The target is a transcriptional regulator of the Lrp/AsnC family from Niveispirillum, or possibly one domain of it. Its site consists of two helical stretches and the loop residues beside them. The binder is an antibody Fv, with each chain numbered sequentially as shown, not by an antibody numbering scheme. All structures and outcomes here are computed predictions, untested by experiment.

Target sequence: MISLDNFDVKLLSAIQEKGDITLSELAEKVCLSSSQCSRRLQRLREEGYVSRITALLSPQKLGFSLKSYVVVTLRSHATEHTSEFSGFVQSSPQILECCMLTGDADYMLKVVAADLKAFDHFVQGLLRLPCIATVRSSLVLRDLKETTDLPLPL

Starting design: VH: EVQLVQSGAEVKKPGSSVKVSCKASGGNFYLSAISWVRQAPGQGLEWMGGYFINLLKINYAQKFQGRVTITADESTSTAYMELSSLRSEDTAVYYCARSNTADNLKRGLLRYVFQYWGQGTLVTVSS VL: DIQMTQSPSSLSASVGDRVTITCRASQSISDDLNWYQQKPGKAPKLLIYDASKLHSGVPSRFSGSGSGTDFTLTISSLQPEDFATYYCQQSLFLPPTFGQGTKLEIK

A model of the two together, with the target as the first chain:
């Protein structure tokens, strides 16, 4: 359950804000020694509170000018249909996220593409799947908020 | 079962062009990467270019840039390679090779693994 | 371009022998190294991908190892059908490049 103390929560808060934060910066920020920060971070990683450390890249600077949310329904939830869809998702690097939804739709996809031509080609590939009943896509015009920060209990 | 069937052997004059077809069956062609690899008589293998169909991404070997054109027709599951301005040193067997994008994708990078090969097309360039 | 150098360029061996073919890359290619077998008049066939993973349908007597710049293909007990030319190929950098080949002849 919860085995975190206030120092652990402060460490997690600091690392999610700046993943390349140094031990000396951490020590100052959370009022622990560098060795205590190091031991606690190692434990937090080993226990799974830190899933991974990675960089966030600029899609625009790397030529991914288009982002879309694509909502999908399958013709049925039979194994051949769900397996076919899952295979398509895993084989499509344009798909950054895919989640199963409650409600009217079955899945939501987060999709990036270089431009409308590339996005249209992706949608046509998706529509060719026998398992697909409907596809509805919405292009993102502007991001108002985008964060990976969790609201940690303090 | 994945199969690749190429068009038949051709004899061409220097300066002309050749277009070789590669019809794929089995699997999902949209999710394929199709490459062209040639082999001159008694020589090794040389990659000419490849096409990640789902991404509309084509890469050409620098040596062939400007002379080779790779295309695909998704409605017929057929890839094509056209080589122009033929020379005698272009005499070779031309192979198409196919792989799934999933097997070519590693940590966000696309790479070439040639899982399945066509039977080859002999192109002879002679005056 | 990444140069792939195979050794030896040819060899003869008897049925039942253990055969080892090496491949060296001109710079590190991690484990992105594939092995192919080509019989005369036939298309190449994939044997090993990602240095050590056996492609579907390939006999278990074939194995691959290595990482970085030095790689090895091993046939643990040579069979008559293993007479062929073997190629390594790096897949990390464009263009993908092949070694010059190793011709394996059965005594």
């Amino acid at each position: 359950m919860i085995s975190l103390d206030n120092f652990d929560v402060k460490l997690l808060s600091a690392i999610q804000e700046k993943g390349d934060i140094t031990l000396s910066e951490l020590a100052e920020k959370v009022c622990l020694s560098s060795s205590q920060c190091s031991r606690r971070l190692q434990r937090l990683r080993e226990e799974g509170y830190v899933s991974r450390i990675t960089a966030l890249l600029s899609p625009q600077k790397l030529g991914f000018s288009l982002k879309s949310y694509v909502v999908v329904t399958l013709r049925s939830h039979a194994t051949e249909h769900t397996s076919e869809f899952s295979g398509f998702v895993q084989s499509s690097p344009q798909i950054l996220e895919c989640c199963m939804l409650t409600g009217d739709a079955d899945y939501m996809l987060k999709v990036v593409a270089a431009d409308l031509k590339a996005f249209d080609h992706f949608v046509q590939g998706l529509l060719r799947l026998p398992c697909i009943a409907t596809v509805r896509s919405s292009l993102v015009l502007r991001d108002l908020k985008e964060t990976t920060d969790l609201p940690l209990p303090l | 079962e994945v199969q690749l069937v190429q068009s038949g052997a051709e004899v061409k004059k220097p300066g002309s062009s050749v277009k070789v077809s590669c019809k794929a069956s089995g699997g999902n062609f949209y999710l394929s990467a199709i490459s062209w690899v040639r082999q001159a008589p008694g020589q090794g293998l040389e990659w000419m270019g490849g096409y990640f169909i789902n991404l509309l991404k084509i890469n050409y070997a620098q040596k062939f840039q400007g002379r080779v054109t790779i295309t695909a027709d998704e409605s017929t599951s057929t890839a094509y390679m056209e080589l122009s301005s033929l020379r005698s040193e272009d005499t070779a067997v031309y192979y198409c090779a196919r792989s799934n994008t999933a097997d070519n994708l590693k940590r966000g990078l696309l790479r070439y693994v040639f899982q399945y090969w066509g039977q080859g097309t002999l192109v002879t360039v002679s005056s | 371009d990444i140069q792939m150098t195979q050794s030896p360029s040819s060899l003869s061996a008897s049925v039942g022998d253990r055969v080892t073919i090496t491949c060296r890359a001109s710079q590190s290619i991690s484990d992105d190294l594939n092995w192919y077998q080509q019989k005369p008049g036939k298309a190449p066939k994939l044997l090993i991908y990602d240095a050590s993973k056996l492609h579907s349908g390939v006999p278990s007597r074939f194995s691959g190892s290595g990482s970085g710049t030095d790689f090895t293909l091993t046939i643990s007990s040579l069979q008559p059908e293993d007479f062929a030319t073997y190629y390594c190929q790096q897949s990390l950098f464009l263009p993908p490049t092949f070694g010059q080949g190793t011709k394996l002849e059965i005594k």

On the target, one helical stretch supplies G87, F88, Q90 and S91, followed by loop residues S92, P93 and Q94. The other supplies K117, H121, F122, G125 and R128, followed by loop residue L129.

The starting design meets this surface through its heavy chain. In CDR-H1, Y30 lies against the target's F88, H121 and G125, and L31 against F88 and S91. In CDR-H2, N54 makes backbone hydrogen bonds to the target's Q94 and H121, with L55 and L56 alongside. CDR-H3 reaches the target's S91 and P93, while framework E74 hydrogen-bonds to H121 and forms a salt bridge with R128. Each variant is built on, and compared with, the best design so far, called the incumbent.

Following the replacement of L to R at heavy-chain position 55, the target is predicted to be bound far more weakly than by the incumbent. The leucine, in CDR-H2, rests on the target's P93 and Q94, whereas the variant has no reliable modelled arrangement. A proline ring offers a nonpolar surface, which plausibly suits leucine better than a long, charged arginine. L55 stays.

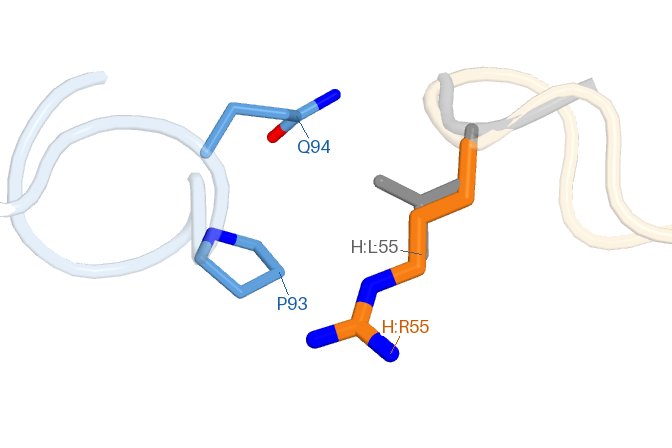
L to R at heavy-chain position 55, with the old side chain in gray, the new one in orange and the target's P93 and Q94 in blue. Throughout, dashed lines are the polar contacts of just the one model drawn; only those that persist from model to model count as bonds in the text.

Introducing L to Q at heavy-chain position 56 sharply decreases predicted affinity. This CDR-H2 leucine lies against the target's K117 and H121, and with glutamine the complex cannot be modelled with confidence. Lysine's carbon chain and histidine's ring can both support nonpolar packing, which an amide probably serves less well. L56 stays too.

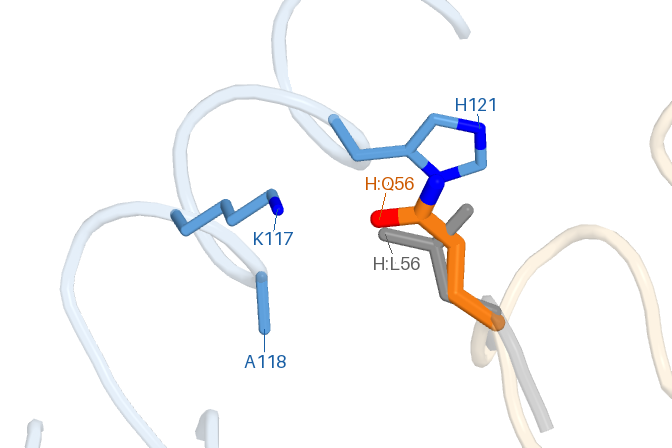
L to Q at heavy-chain position 56, with the target's K117, A118 and H121.

Introducing three heavy-chain replacements, L to F at position 31, L to Y at 55 and A to R at 102, is expected to lower binding greatly. The original residues cover the target's F88, S91, P93 and Q94, and no dependable placement emerges for their successors. All are larger, so crowding is possible, but none can be blamed individually. The incumbent stands.

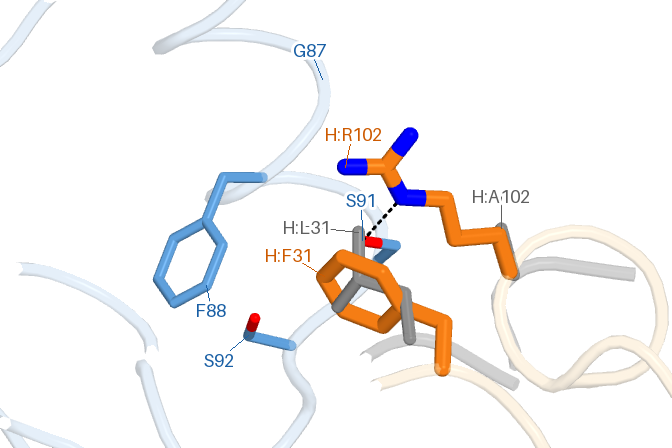
Heavy-chain L to F at position 31 and A to R at 102, with the target's G87, F88, S91 and S92.

Take heavy-chain N to R at position 28, N to Q at 54, L to V at 55 and L to M at 105: their predicted effect on binding is strongly unfavorable. In the incumbent, N28 only grazes the target's L129, but N54 supplies hydrogen bonds, and both leucines contact the target's P93. The variant's position on the target is uncertain. Reshaping several contacts at once may spoil the fit, and the set is dropped.

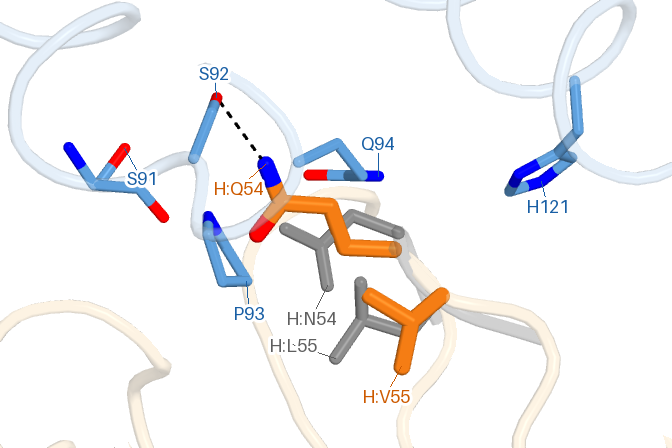
Heavy-chain N to Q at position 54 and L to V at 55, with the target's S91 through Q94 and H121.

For the variant with A to G at heavy-chain position 102, we'd expect stronger binding than the incumbent's. The CDR-H3 alanine sits against the target's S91, while glycine only brushes Q90 and S91. Elsewhere, heavy-chain Y30 gains a hydrogen bond to the target's Q94. Glycine's backbone freedom may let the loop settle differently, though the local contacts do not explain the gain. This variant becomes the incumbent.

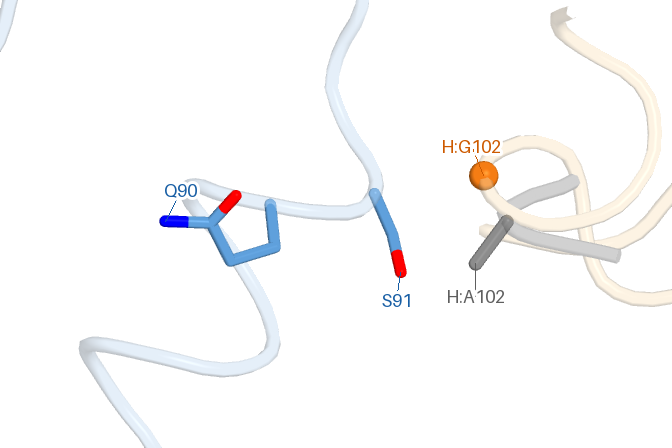
A to G at heavy-chain position 102, with the target's Q90 and S91.

Following heavy-chain N to T at position 104, L to F at 105 and V to I at 113, plus light-chain H to F at 55, the target is predicted to be bound better than by the incumbent. Of these positions, only 105, in CDR-H3, has a steady partner, the target's P93, both before and after. Meanwhile, heavy-chain L55 loses its contact with that proline. Aromatic rings often stack well on proline, but the phenylalanine is not tested alone and cannot take the credit. All four replacements carry forward.

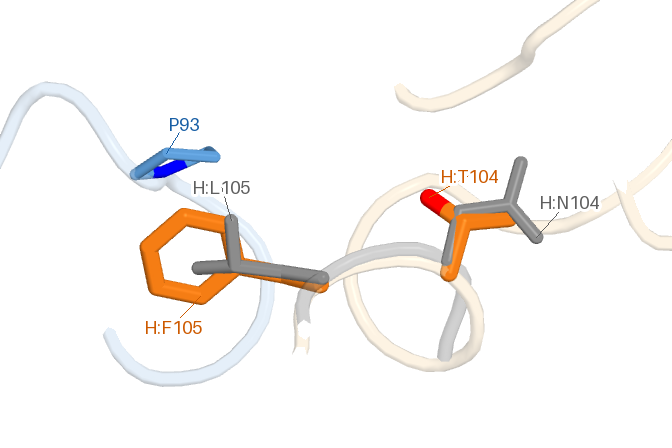
Heavy-chain L to F at position 105 and N to T at 104, with the target's P93.

Introducing heavy-chain Y to F at position 30 and F to Y at 52, with light-chain S to I at 30, increases predicted affinity. Without its hydroxyl, the ring at heavy-chain 30 still covers the target's F88, H121 and G125. The other two positions make no lasting target contact in either form. Heavy-chain N54 and T101 gain hydrogen bonds to the backbone of the target's S91, and heavy-chain L55 returns to the target's P93 as T101 leaves it. This suggests a better-seated interface, although no single replacement can be credited. The variant is the new incumbent.

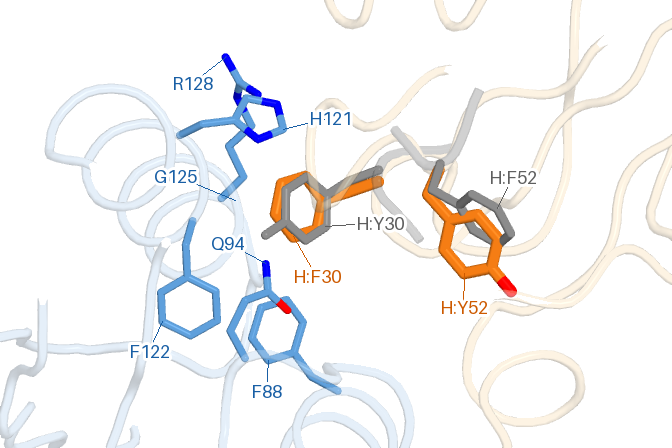
Heavy-chain Y to F at position 30 and F to Y at 52, with the target's F88, Q94, H121, F122, G125 and R128.

Introducing G to R at heavy-chain position 102 is expected to leave binding essentially intact. Arginine lies along the target's Q90 and S91, which glycine merely skims. More contact need not mean more predicted affinity, perhaps because ordering a flexible side chain has a cost. Since a large residue is tolerated, small size alone is unlikely to explain glycine's earlier advantage. G102 stays.

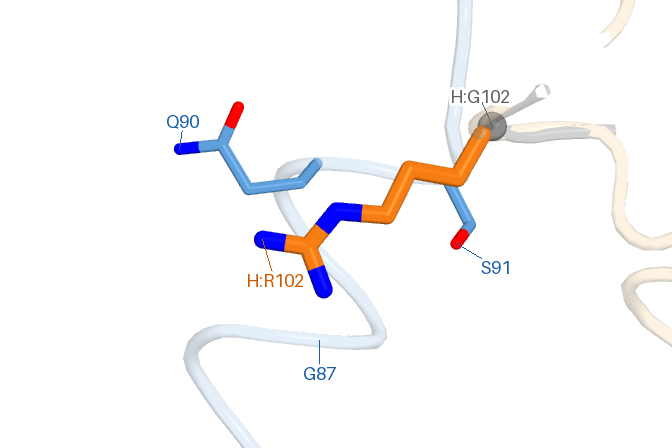
G to R at heavy-chain position 102, with the target's G87, Q90 and S91.

For heavy-chain F to L at position 30, I to V at 53, L to P at 55 and G to E at 102, the computed effect on binding is strongly unfavorable. I53 and G102 have only glancing contacts, but F30 and L55 rest directly on the target. No trustworthy arrangement is found for the variant. Losing the ring or constraining CDR-H2 with proline could each contribute. The incumbent remains.

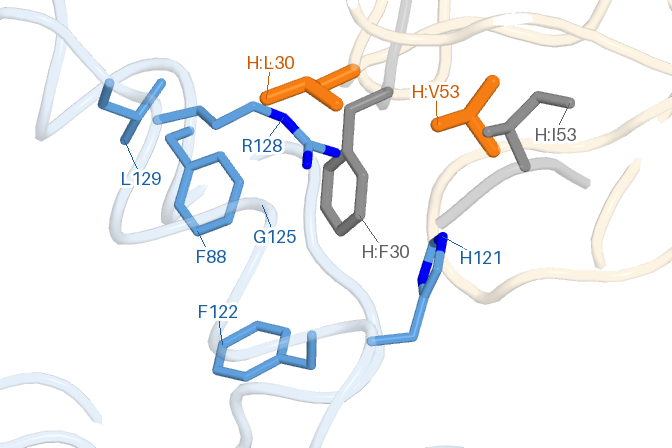
Heavy-chain F to L at position 30 and I to V at 53, with the target's F88, H121, F122, G125, R128 and L129.

For the variant with heavy-chain L to E at position 31, T to Y at 101 and F to Y at 105, we'd expect much weaker binding than the incumbent's. The original residues meet the target's F88, S91 and P93, and the new ones cannot be placed reliably. A charge beside the target's F88 could be costly, as could losing threonine's hydrogen bond to the S91 backbone, but these effects are not separated. None of the replacements is kept.

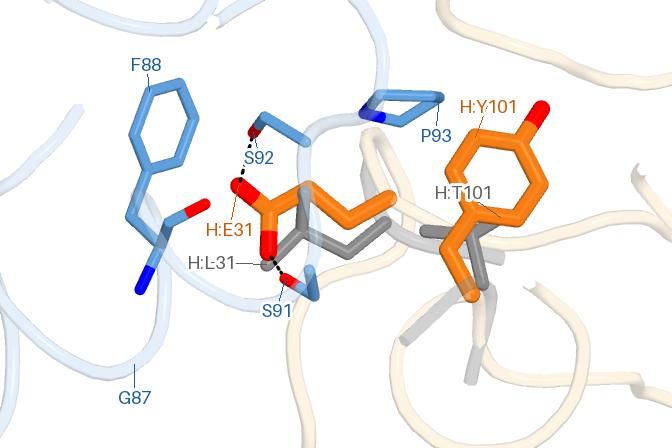
Heavy-chain L to E at position 31 and T to Y at 101, with the target's G87, F88, S91, S92 and P93.

Following heavy-chain F to L at position 30, N to M at 54, L to V at 56 and F to L at 105, the target is predicted to be bound far worse than by the incumbent. Again the modelled complex is unreliable. Methionine lacks the amide with which asparagine can hydrogen-bond to the backbone of the target's S91, and the other replacements shrink side chains that lie against the target. The penalty may be shared, and the incumbent holds.

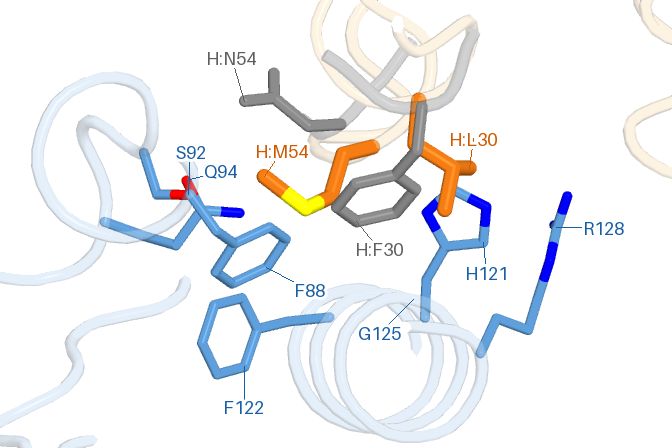
Heavy-chain N to M at position 54 and F to L at 30, with the target's F88, S92, Q94, H121, F122, G125 and R128.

Introducing F to L at heavy-chain position 30 by itself decreases predicted affinity. Leucine keeps the contact with the target's G125 but gives up F88 and H121. Heavy-chain N54, N100 and T101 also lose their hydrogen bonds to the target's S91, although T101 regains P93. The broad ring apparently bridges the two helices and helps position the other loops. This drop is milder than in the combinations containing it, suggesting that their other replacements also matter. F30 stays.

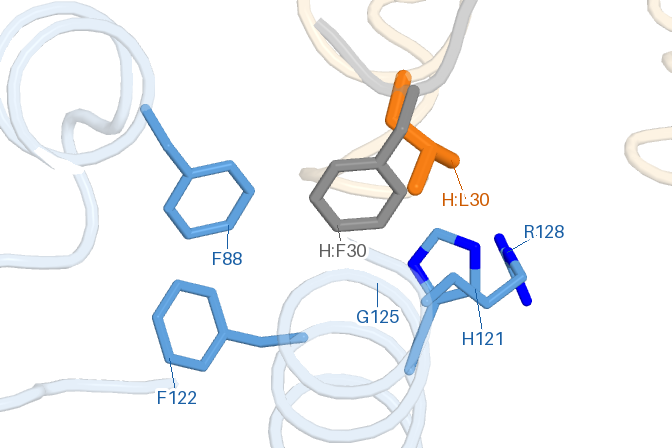
F to L at heavy-chain position 30, with the target's F88, H121, F122, G125 and R128.

Introducing F to M at heavy-chain position 30 is expected to lower binding. Methionine loses the target's F88 and only grazes H121, G125 and R128. Heavy-chain N54 loses its hydrogen bonds to the target's S91 and Q94, and heavy-chain L55 leaves the target's P93 as T101 moves onto it. Taken with leucine, this implies that the position needs a flat ring as well as hydrophobicity. The incumbent is retained.

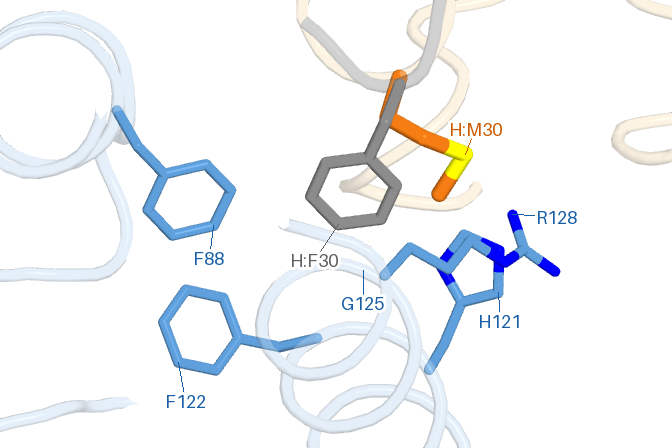
F to M at heavy-chain position 30, with the target's F88, H121, F122, G125 and R128.

With heavy-chain L to V at position 31, L to S at 55 and L to W at 56, the predicted effect on binding is strongly unfavorable. Valine preserves the contacts with the target's F88 and S91, and tryptophan keeps K117 and H121 while adding a hydrogen bond to H121. Serine, however, loses the target's P93 and makes only slight contact with Q94 and H121. That loss is a plausible cause, though it is not isolated. The set is discarded.

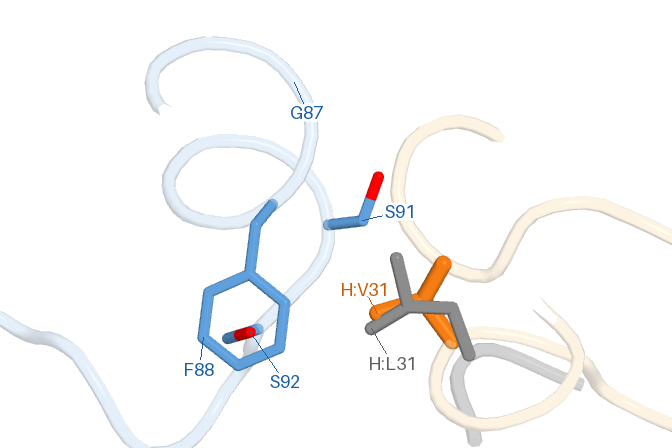
L to V at heavy-chain position 31, with the target's G87, F88, S91 and S92.

The best design overall is therefore the incumbent, with a confidently modelled interface and far better predicted binding than the start. It carries heavy-chain F30, Y52, G102, T104, F105 and I113, and light-chain I30 and F55.

Final design: VH: EVQLVQSGAEVKKPGSSVKVSCKASGGNFFLSAISWVRQAPGQGLEWMGGYYINLLKINYAQKFQGRVTITADESTSTAYMELSSLRSEDTAVYYCARSNTGDTFKRGLLRYIFQYWGQGTLVTVSS VL: DIQMTQSPSSLSASVGDRVTITCRASQSIIDDLNWYQQKPGKAPKLLIYDASKLFSGVPSRFSGSGSGTDFTLTISSLQPEDFATYYCQQSLFLPPTFGQGTKLEIK

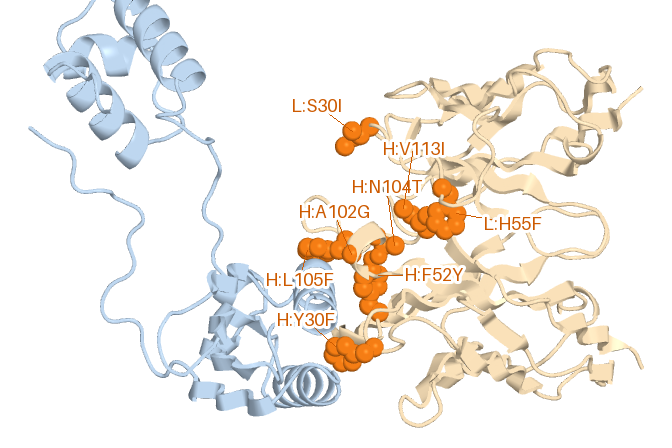
The whole final complex, with the target in pale blue, the binder in pale orange and side chains that differ from the start as orange spheres.

For this target, the predictions favor an aromatic ring at heavy-chain position 30, spanning the target's F88, H121 and G125, and leucines at heavy-chain 55 and 56, against the target's P93 and Q94 and its K117 and H121, respectively. These preferences are supported by single replacements.

With less direct evidence, they favor nonpolar heavy-chain L31 on the target's F88 and F105 on its P93, along with polar heavy-chain N54, N100 and T101 hydrogen-bonding to the target's S91. Heavy-chain E74, never varied, keeps its links to the target's H121 and R128. Heavy-chain position 102 accepts glycine or arginine, and the light chain needs no steady contact in this arrangement. The predictions argue against leucine or methionine at heavy-chain 30, arginine at 55, glutamine at 56, and reshaping several of these contacting side chains at once.